The binder covers a face of the single-stranded DNA-binding protein from Lawsonella that is built mostly of β-strands, with exposed aromatic side chains at its centre and loops and charged groups around the rim. The binder is a 79-residue miniprotein with three helices.

Target sequence: MTIPRIAGIFRLTRDPELRFTQSGKTVATLGLAASDSRKDESGNRQKLSTLFIEANLWGTPAEIVNNSCSKGDELYVAGTPYTEQWQDKNGNNRSTIKLHAYAVKPIQKPQDNNQQNNDVWGSQPSQDFGSIDQPPF

Starting binder sequence: GGDSKEKKKKEKKLEEKIEKFGKKANKFLDDAEKSYRKNGGKISREALEKKFDKAADKMHKPHEKEFAEMMRALDKLLQ

Predicted structure:
Amino acid sequence: MTIPRIAGIFRLTRDPELRFTQSGKTVATLGLAASDSRKDESGNRQKLSTLFIEANLWGTPAEIVNNSCSKGDELYVAGTPYTEQWQDKNGNNRSTIKLHAYAVKPIQKPQDNNQQNNDVWGSQPSQDFGSIDQPPF
Amino acid sequence: GGDSKEKKKKEKKLEEKIEKFGKKANKFLDDAEKSYRKNGGKISREALEKKFDKAADKMHKPHEKEFAEMMRALDKLLQ
């Protein structure tokens, strides 16, 4: 029995953070958001729910994402979730869910004459970054 | 000590294994994108996501237990 995977298109809530291990390998930390939304009858985008999750990504893929992506960019991400646990300063056990990413691919925006597709993928007032300018971690 | 040197050697091998896995996964995604474009498919968010899901499953499924073991070992090392 194995832990199920999570996969889909996410958006970066902040710029990637790159660090090096003692052996010189790279690890990227990615703040990720995914939202379920739909257009109402007036054409306005209505947000239904949002997932915030932090992922780690290793090696050359981490370097590529760090060099080519920034806050707001969309990525395909696949990984296995895990629970990170610690004790807080009061001795209480705390936990959060994070993601070990094994596959990350930046999403190239579509190239067509349909302005609606560009509006859905680009920065939109109904999806403004103000609602996620303070990531949950 | 010898334990410290042996621990660093094990950590390096684990990190190399994880990196190889990630490179393979990214190649699967790259190949899926190339195949989609080669077959005349227009880039759309939904169609590309489905292609990536299929490729990611194909790469991950045969290695689920190995990947889980690597992640557990890594979690212990990074604490």
């Amino acid at each position: 029995m194995t832990i199920p995977r999570i996969a889909g298109i996410f958006r970066l809530t902040r710029d990637p953070e790159l660090r090096f291990t003692q052996s010189g390998k790279t690890v990227a930390t990615l703040g990720l958001a995914a939202s379920d939304s739909r257009k109402d009858e007036s054409g306005n985008r209505q947000k239904l729910s949002t997932l915030f999750i932090e992922a780690n990504l290793w090696g050359t893929p981490a370097e590529i994402v760090n060099n080519s992506c920034s806050k707001g960019d969309e990525l395909y991400v696949a990984g296995t979730p895990y629970t990170e646990q610690w004790q807080d300063k009061n001795g209480n056990n705390r936990s959060t869910i994070k993601l070990h990413a094994y596959a990350v691919k930046p999403i190239q925006k579509p190239q067509d004459n349909n302005q609606q597709n560009n509006d859905v993928w680009g920065s939109q007032p109904s999806q403004d970054f103000g609602s996620i300018d303070q990531p949950p971690f | 000590g010898g334990d410290s040197k042996e621990k660093k050697k094990k950590e390096k091998k684990l990190e190399e294994k994880i990196e190889k896995f990630g490179k393979k996964a990214n190649k699967f995604l790259d190949d899926a994108e190339k195949s989609y474009r080669k077959n005349g498919g227009k880039i759309s968010r939904e169609a590309l996501e489905k292609k990536f899901d299929k490729a990611a499953d194909k790469m991950h499924k045969p290695h689920e237990k190995e990947f889980a073991e690597m992640m557990r070992a890594l979690d212990k090392l990074l604490q």

At the outset, helix 1 runs from the target's S23 past W58 and Y102 to K105, helix 2 covers the target's I9, Y76 and I107, and helix 3 lies over its W58, T80 and H100. All structures and outcomes here are computed, and none has been confirmed by experiment. Each variant is made from the incumbent, the best design so far, and compared with it. Numbered positions always belong to the binder.

Replacing G with Q at position 22, in helix 1, is predicted to be helpful. The glycine only grazes the target's P61, whereas the glutamine reaches the target's W58 and Y102 and hydrogen-bonds to the backbone of W58 and A101. The binder's M59 loses touch with the target's Y102, but filling a gap with an amide that can pair with backbone groups probably outweighs that. This variant becomes the incumbent.

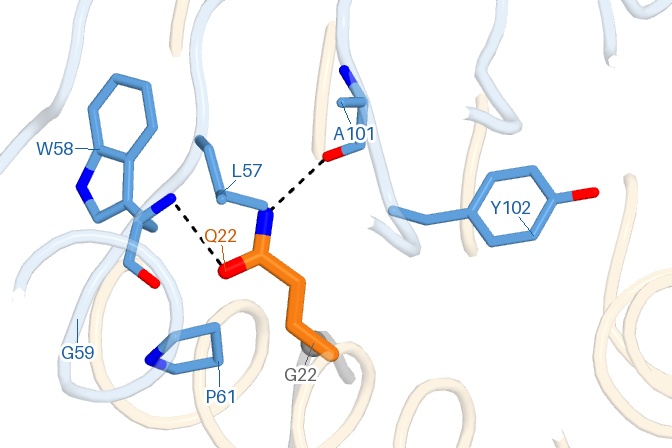
G to Q at position 22, with the old side chain gray, the new one orange and the target's residues, including W58, A101 and Y102, blue. Only one of the repeated predictions is pictured each time, with dashes for its possible hydrogen bonds; only those that persist from model to model count as bonds in the text.

With F to D at position 21 and D to P at position 75, the modelled interface deteriorates. The phenylalanine rested on the target's Y102 and the original aspartate hydrogen-bonded to its H100; neither replacement holds a steady contact. Proline may also strain helix 3, but the two effects cannot be separated. The incumbent stays.

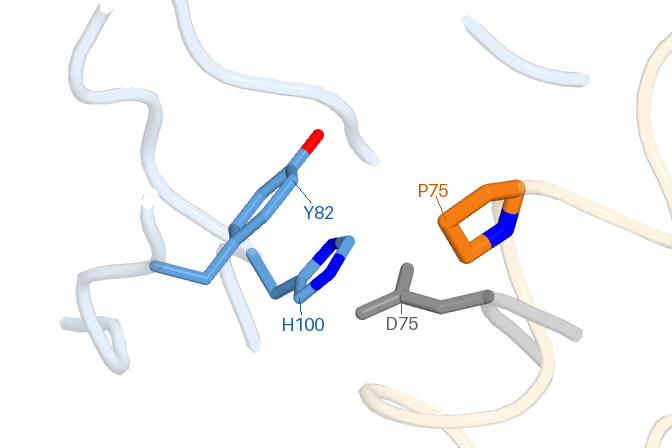
D to P at position 75, with the target's Y82 and H100.

F to W at position 67, in helix 3, increases predicted affinity. The phenylalanine touches the target's T80 and Y102. Tryptophan keeps both, extends to the target's H100 and A101, and adds a hydrogen bond to T80. The site seems to suit a broader ring that carries a donor, and this replacement is carried forward.

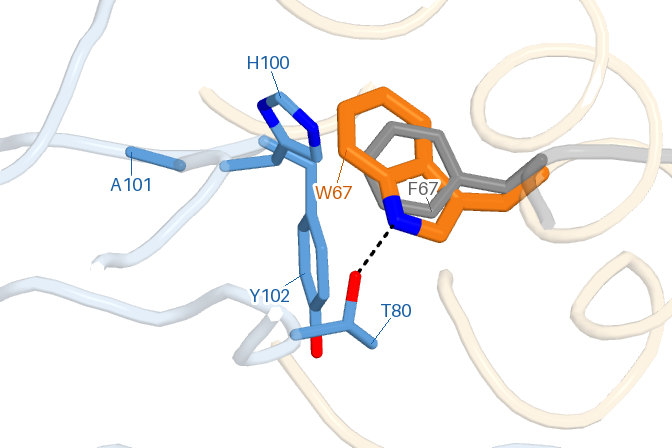
F to W at position 67, with the target's T80, H100, A101 and Y102.

E to S at position 49, in helix 2, is predicted to be harmless, though no gain. Glutamate lies against the target's I9 and Y76, and serine reaches only I9, so that contact with Y76 looks dispensable. The incumbent keeps its glutamate.

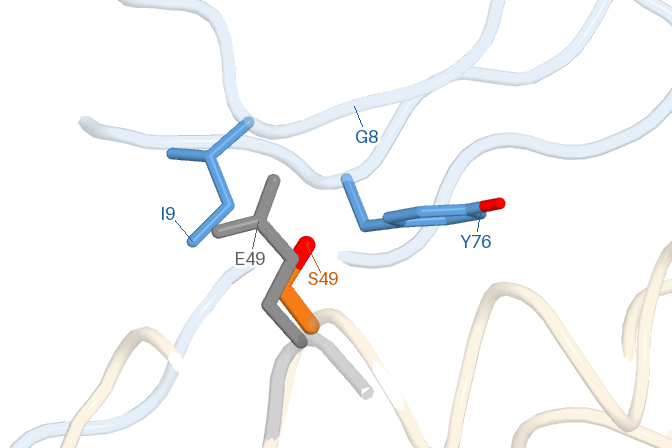
E to S at position 49, with the target's G8, I9 and Y76.

The variant with E to A at position 33 and F to M at position 52 is expected to be a weaker binder. Alanine still touches the target's K105 but cannot form the glutamate's salt bridge. Methionine keeps the phenylalanine's contacts with the target's Y76 and K105 while losing I107. Either loss could be responsible, and both replacements are dropped.

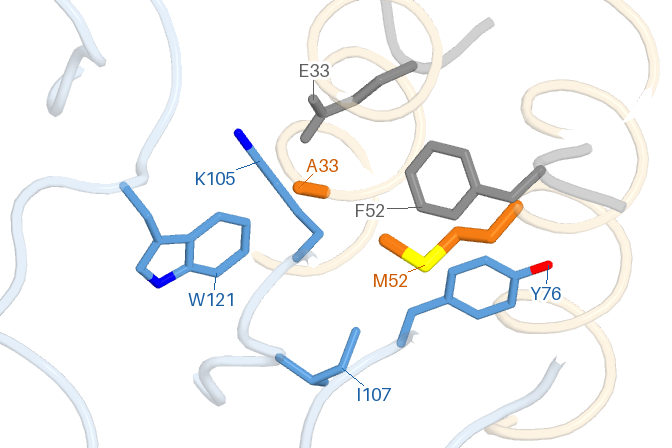
F to M at position 52 and E to A at position 33, with the target's Y76, K105 and I107.

E to N at position 49 leaves predicted affinity about where it was. Asparagine meets the target's I9 and Y76 just as glutamate does, which suggests that the charge is unnecessary here. The incumbent is unchanged.

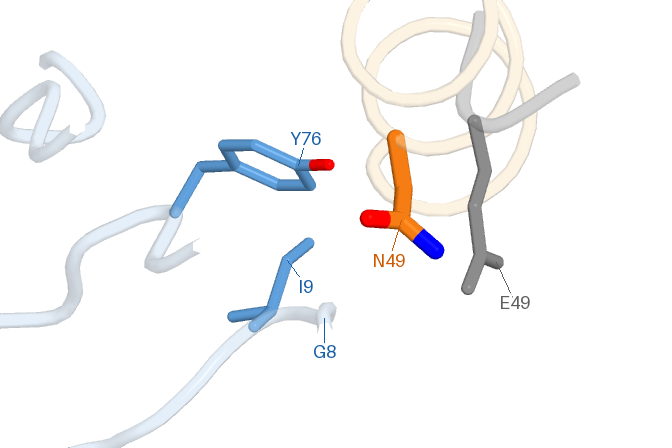
E to N at position 49, with the target's G8, I9 and Y76.

E to D at position 49 is predicted to be harmful and is not kept. Aspartate retains the target's I9 and loses Y76, but so does serine, so the contacts do not explain the result. Perhaps a charge held this close to the helix sits poorly beside a nonpolar side chain.

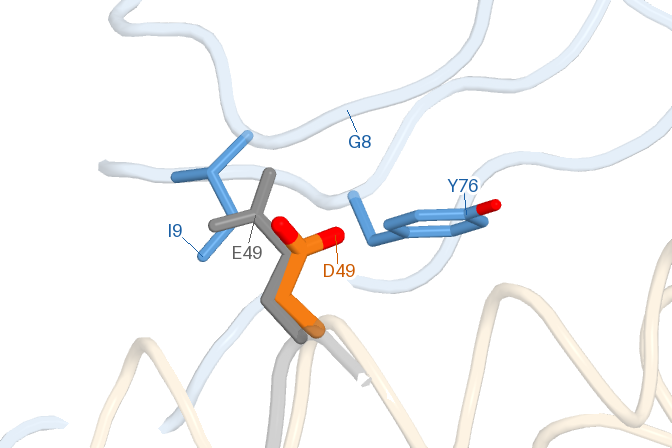
E to D at position 49, with the target's G8, I9 and Y76.

K to D at position 23, together with E to K at position 33, lowers predicted affinity. Position 23 largely withdraws from the target's P61. At position 33, the salt bridge to the target's K105 gives way to a like-charged side chain with no steady contact. Both variants that remove this bridge fare worse, although neither isolates it. The incumbent stands.

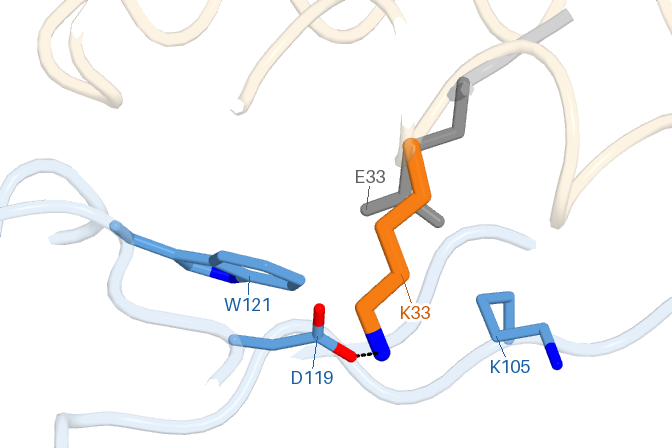
E to K at position 33, with the target's K105, D119 and W121.

The modelled interface deteriorates with F to I at position 52 and D to F at position 53. Of the target's Y76, K105 and I107, all spanned by the original ring, isoleucine reaches only Y76. The new phenylalanine touches the target's A7 and gives up the aspartate's hydrogen bond to Y76. Either change may be costly, and neither is retained.

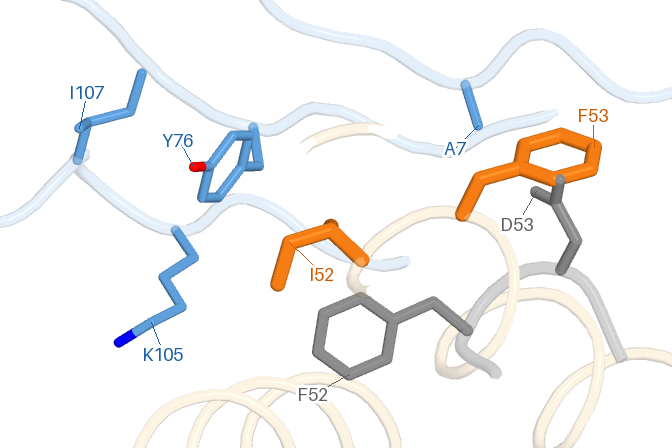
D to F at position 53 and F to I at position 52, with the target's A7, Y76, K105 and I107.

F to M at position 21 is expected to give a much weaker binder. Methionine makes no steady contact in place of the ring's contact with the target's Y102, and further along helix 1 the binder's E19 loses its hydrogen bond to the target's T60 backbone. Taken with the earlier aspartate, this suggests that the ring helps seat the helix and that a greasy, flexible chain is not enough. Phenylalanine stays.

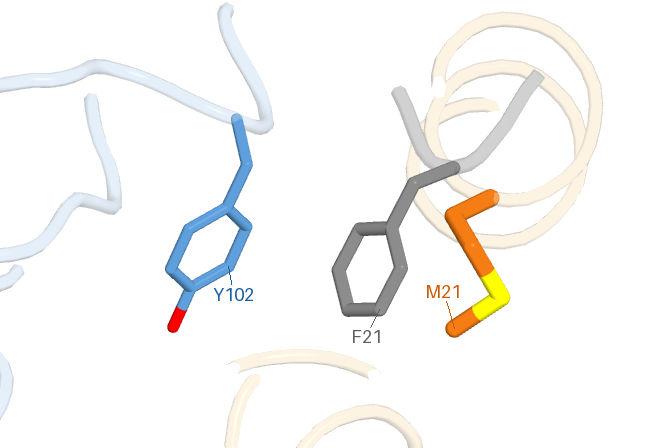
F to M at position 21, with the target's Y102.

Predicted affinity decreases with D to Y at position 53. Tyrosine still touches the target's Y76 and adds hydrogen bonds to the backbone of its A7 and G8, so the contacts look richer. Like phenylalanine, however, it forfeits the hydrogen bond to Y76. That bond, or simply a small side chain, may be what matters, and the aspartate remains.

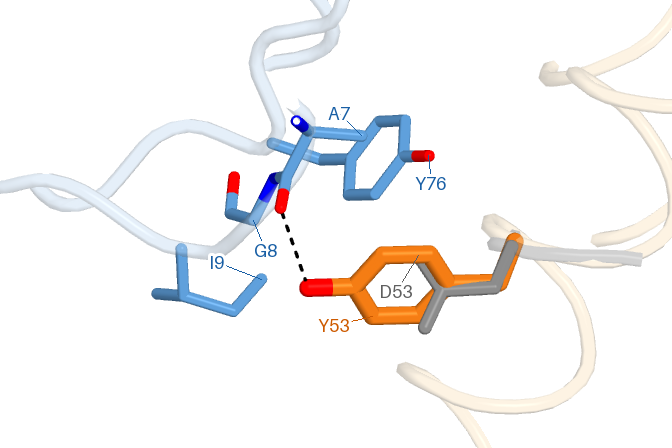
D to Y at position 53, with the target's A7, G8, I9 and Y76.

D to M at position 57 with H to V at position 60 is expected to make a stronger binder. Methionine trades a salt bridge with the target's R5 for nonpolar contact with the same residue, and valine takes over the histidine's contact with the target's Y102. A less polar surface on helix 2 may be cheaper to bury, though the credit belongs to the pair. Both enter the incumbent.

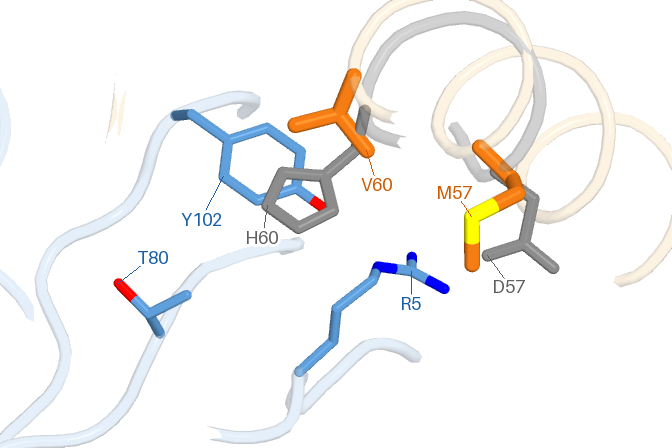
H to V at position 60 and D to M at position 57, with the target's R5, T80 and Y102.

E to Q at position 15 plus R to D at position 45 makes little predicted difference. Glutamine preserves the glutamate's hydrogen bonds to the target's T21 and S23 and its contacts with K25 and W58. Position 45 loses the target's I9 and exchanges a salt bridge with its E74 for a nearby like charge. That bridge may matter little, unless the glutamine offsets its loss. Neither replacement is adopted.

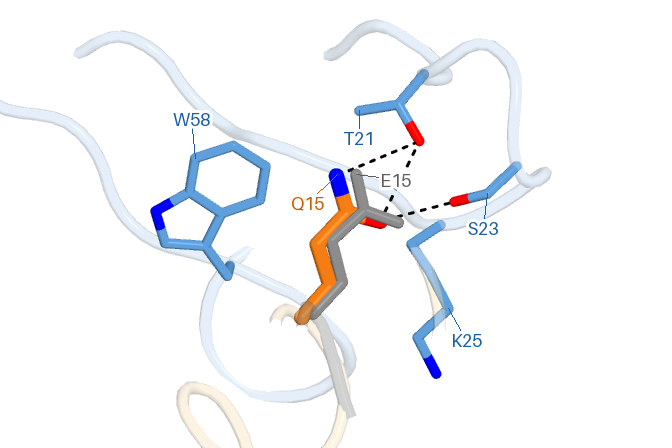
E to Q at position 15, with the target's T21, S23, K25 and W58.

Y to F at position 36, in helix 1, is predicted to be harmless. Neither ring has a steady contact with the target, so the hydroxyl presumably adds little. The incumbent keeps tyrosine.

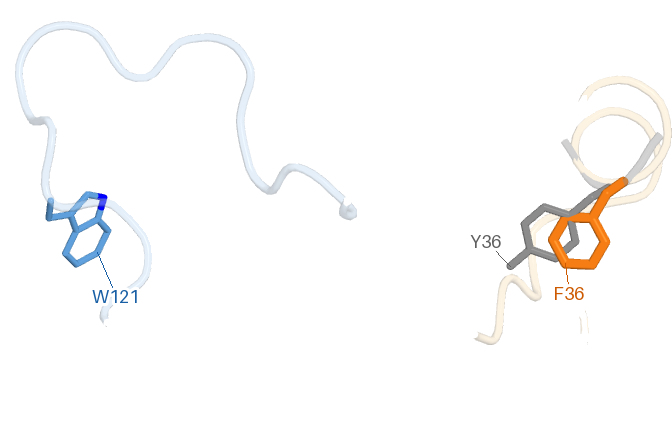
Y to F at position 36, with the target's W121.

After L to A at position 74, the modelled interface is about as good as before. Alanine still touches the target's W58, and the binder's L78 comes into contact with that ring, perhaps making up for the lost bulk. Leucine is retained.

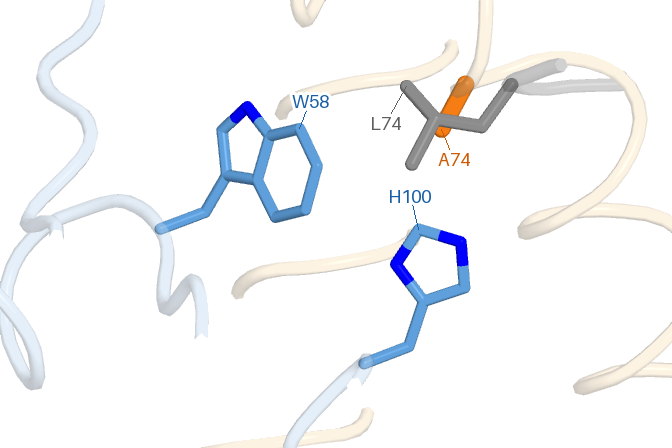
L to A at position 74, with the target's W58 and H100.

Predicted affinity falls sharply with E to D at position 15 and L to F at position 29. The shorter acid keeps the target's S23 and K25 but no longer reaches T21 or W58. Phenylalanine adds the target's A103 to the leucine's contacts with Y76 and K105, while the binder's A25 loses A103, a possible sign of crowding. The cost cannot be apportioned, and the incumbent holds.

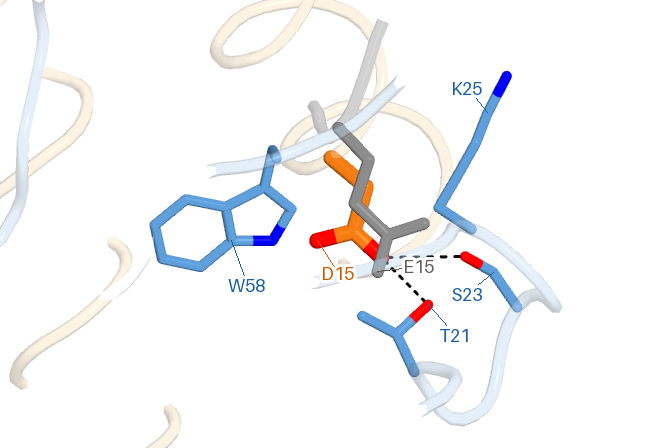
E to D at position 15, with the target's T21, S23, K25 and W58.

L to Q at position 29 is predicted to be harmful. Glutamine touches the target's Y76 and K105 as leucine does, but the binder's A25 loses the target's Y102, and its N26 loses a hydrogen bond to the target's V104 backbone. As with phenylalanine, neighbouring contacts shift, so leucine's size and nonpolar character may both help it fit. Leucine stays.

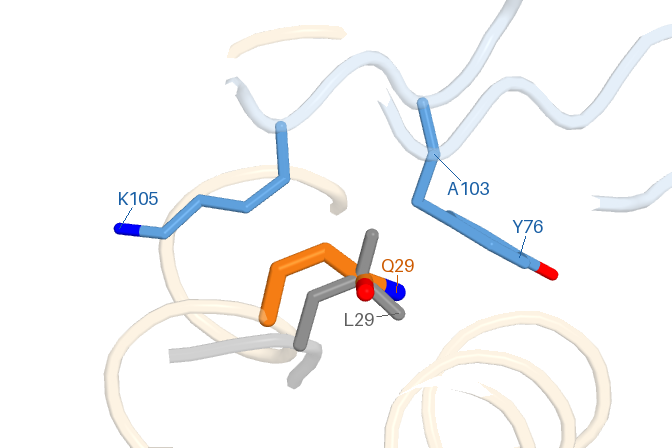
L to Q at position 29, with the target's Y76, A103 and K105.

The best design overall carries G to Q at position 22, F to W at position 67, D to M at position 57 and H to V at position 60. Its interface is confidently modelled, and it is expected to be a much stronger binder than the starting design.

Final binder sequence: GGDSKEKKKKEKKLEEKIEKFQKKANKFLDDAEKSYRKNGGKISREALEKKFDKAAMKMVKPHEKEWAEMMRALDKLLQ

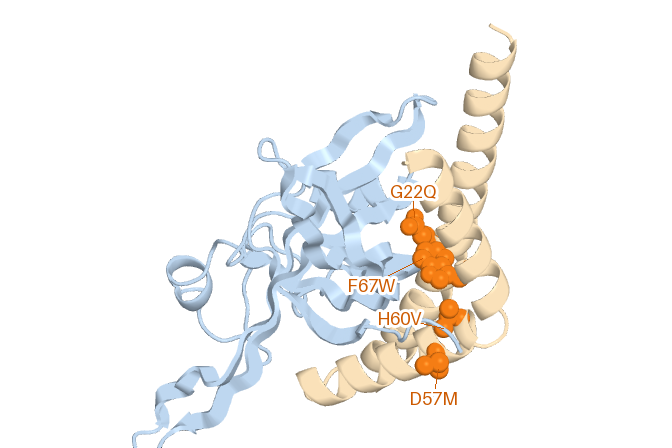
The final complex, with the target pale blue, the binder pale orange and the side chains that differ from the start as orange spheres.

The predictions favor a binder that closely surrounds the target's Y102, with phenylalanine at position 21, glutamine at 22 reaching the target's backbone, and tryptophan at 67 bonding to the target's T80. Around the target's Y76 and K105, they favor leucine at position 29 and aspartate at 53. Evidence from paired replacements also supports phenylalanine at position 52, an acid at 33, a long polar side chain at 15, and nonpolar residues at 57 and 60. Positions 36 and 74 tolerate the smaller residues tried, and 49 accepts glutamate, serine or asparagine. The predictions argue against losing the ring at position 21, placing a ring at 53, putting aspartate at 49, or making 29 polar.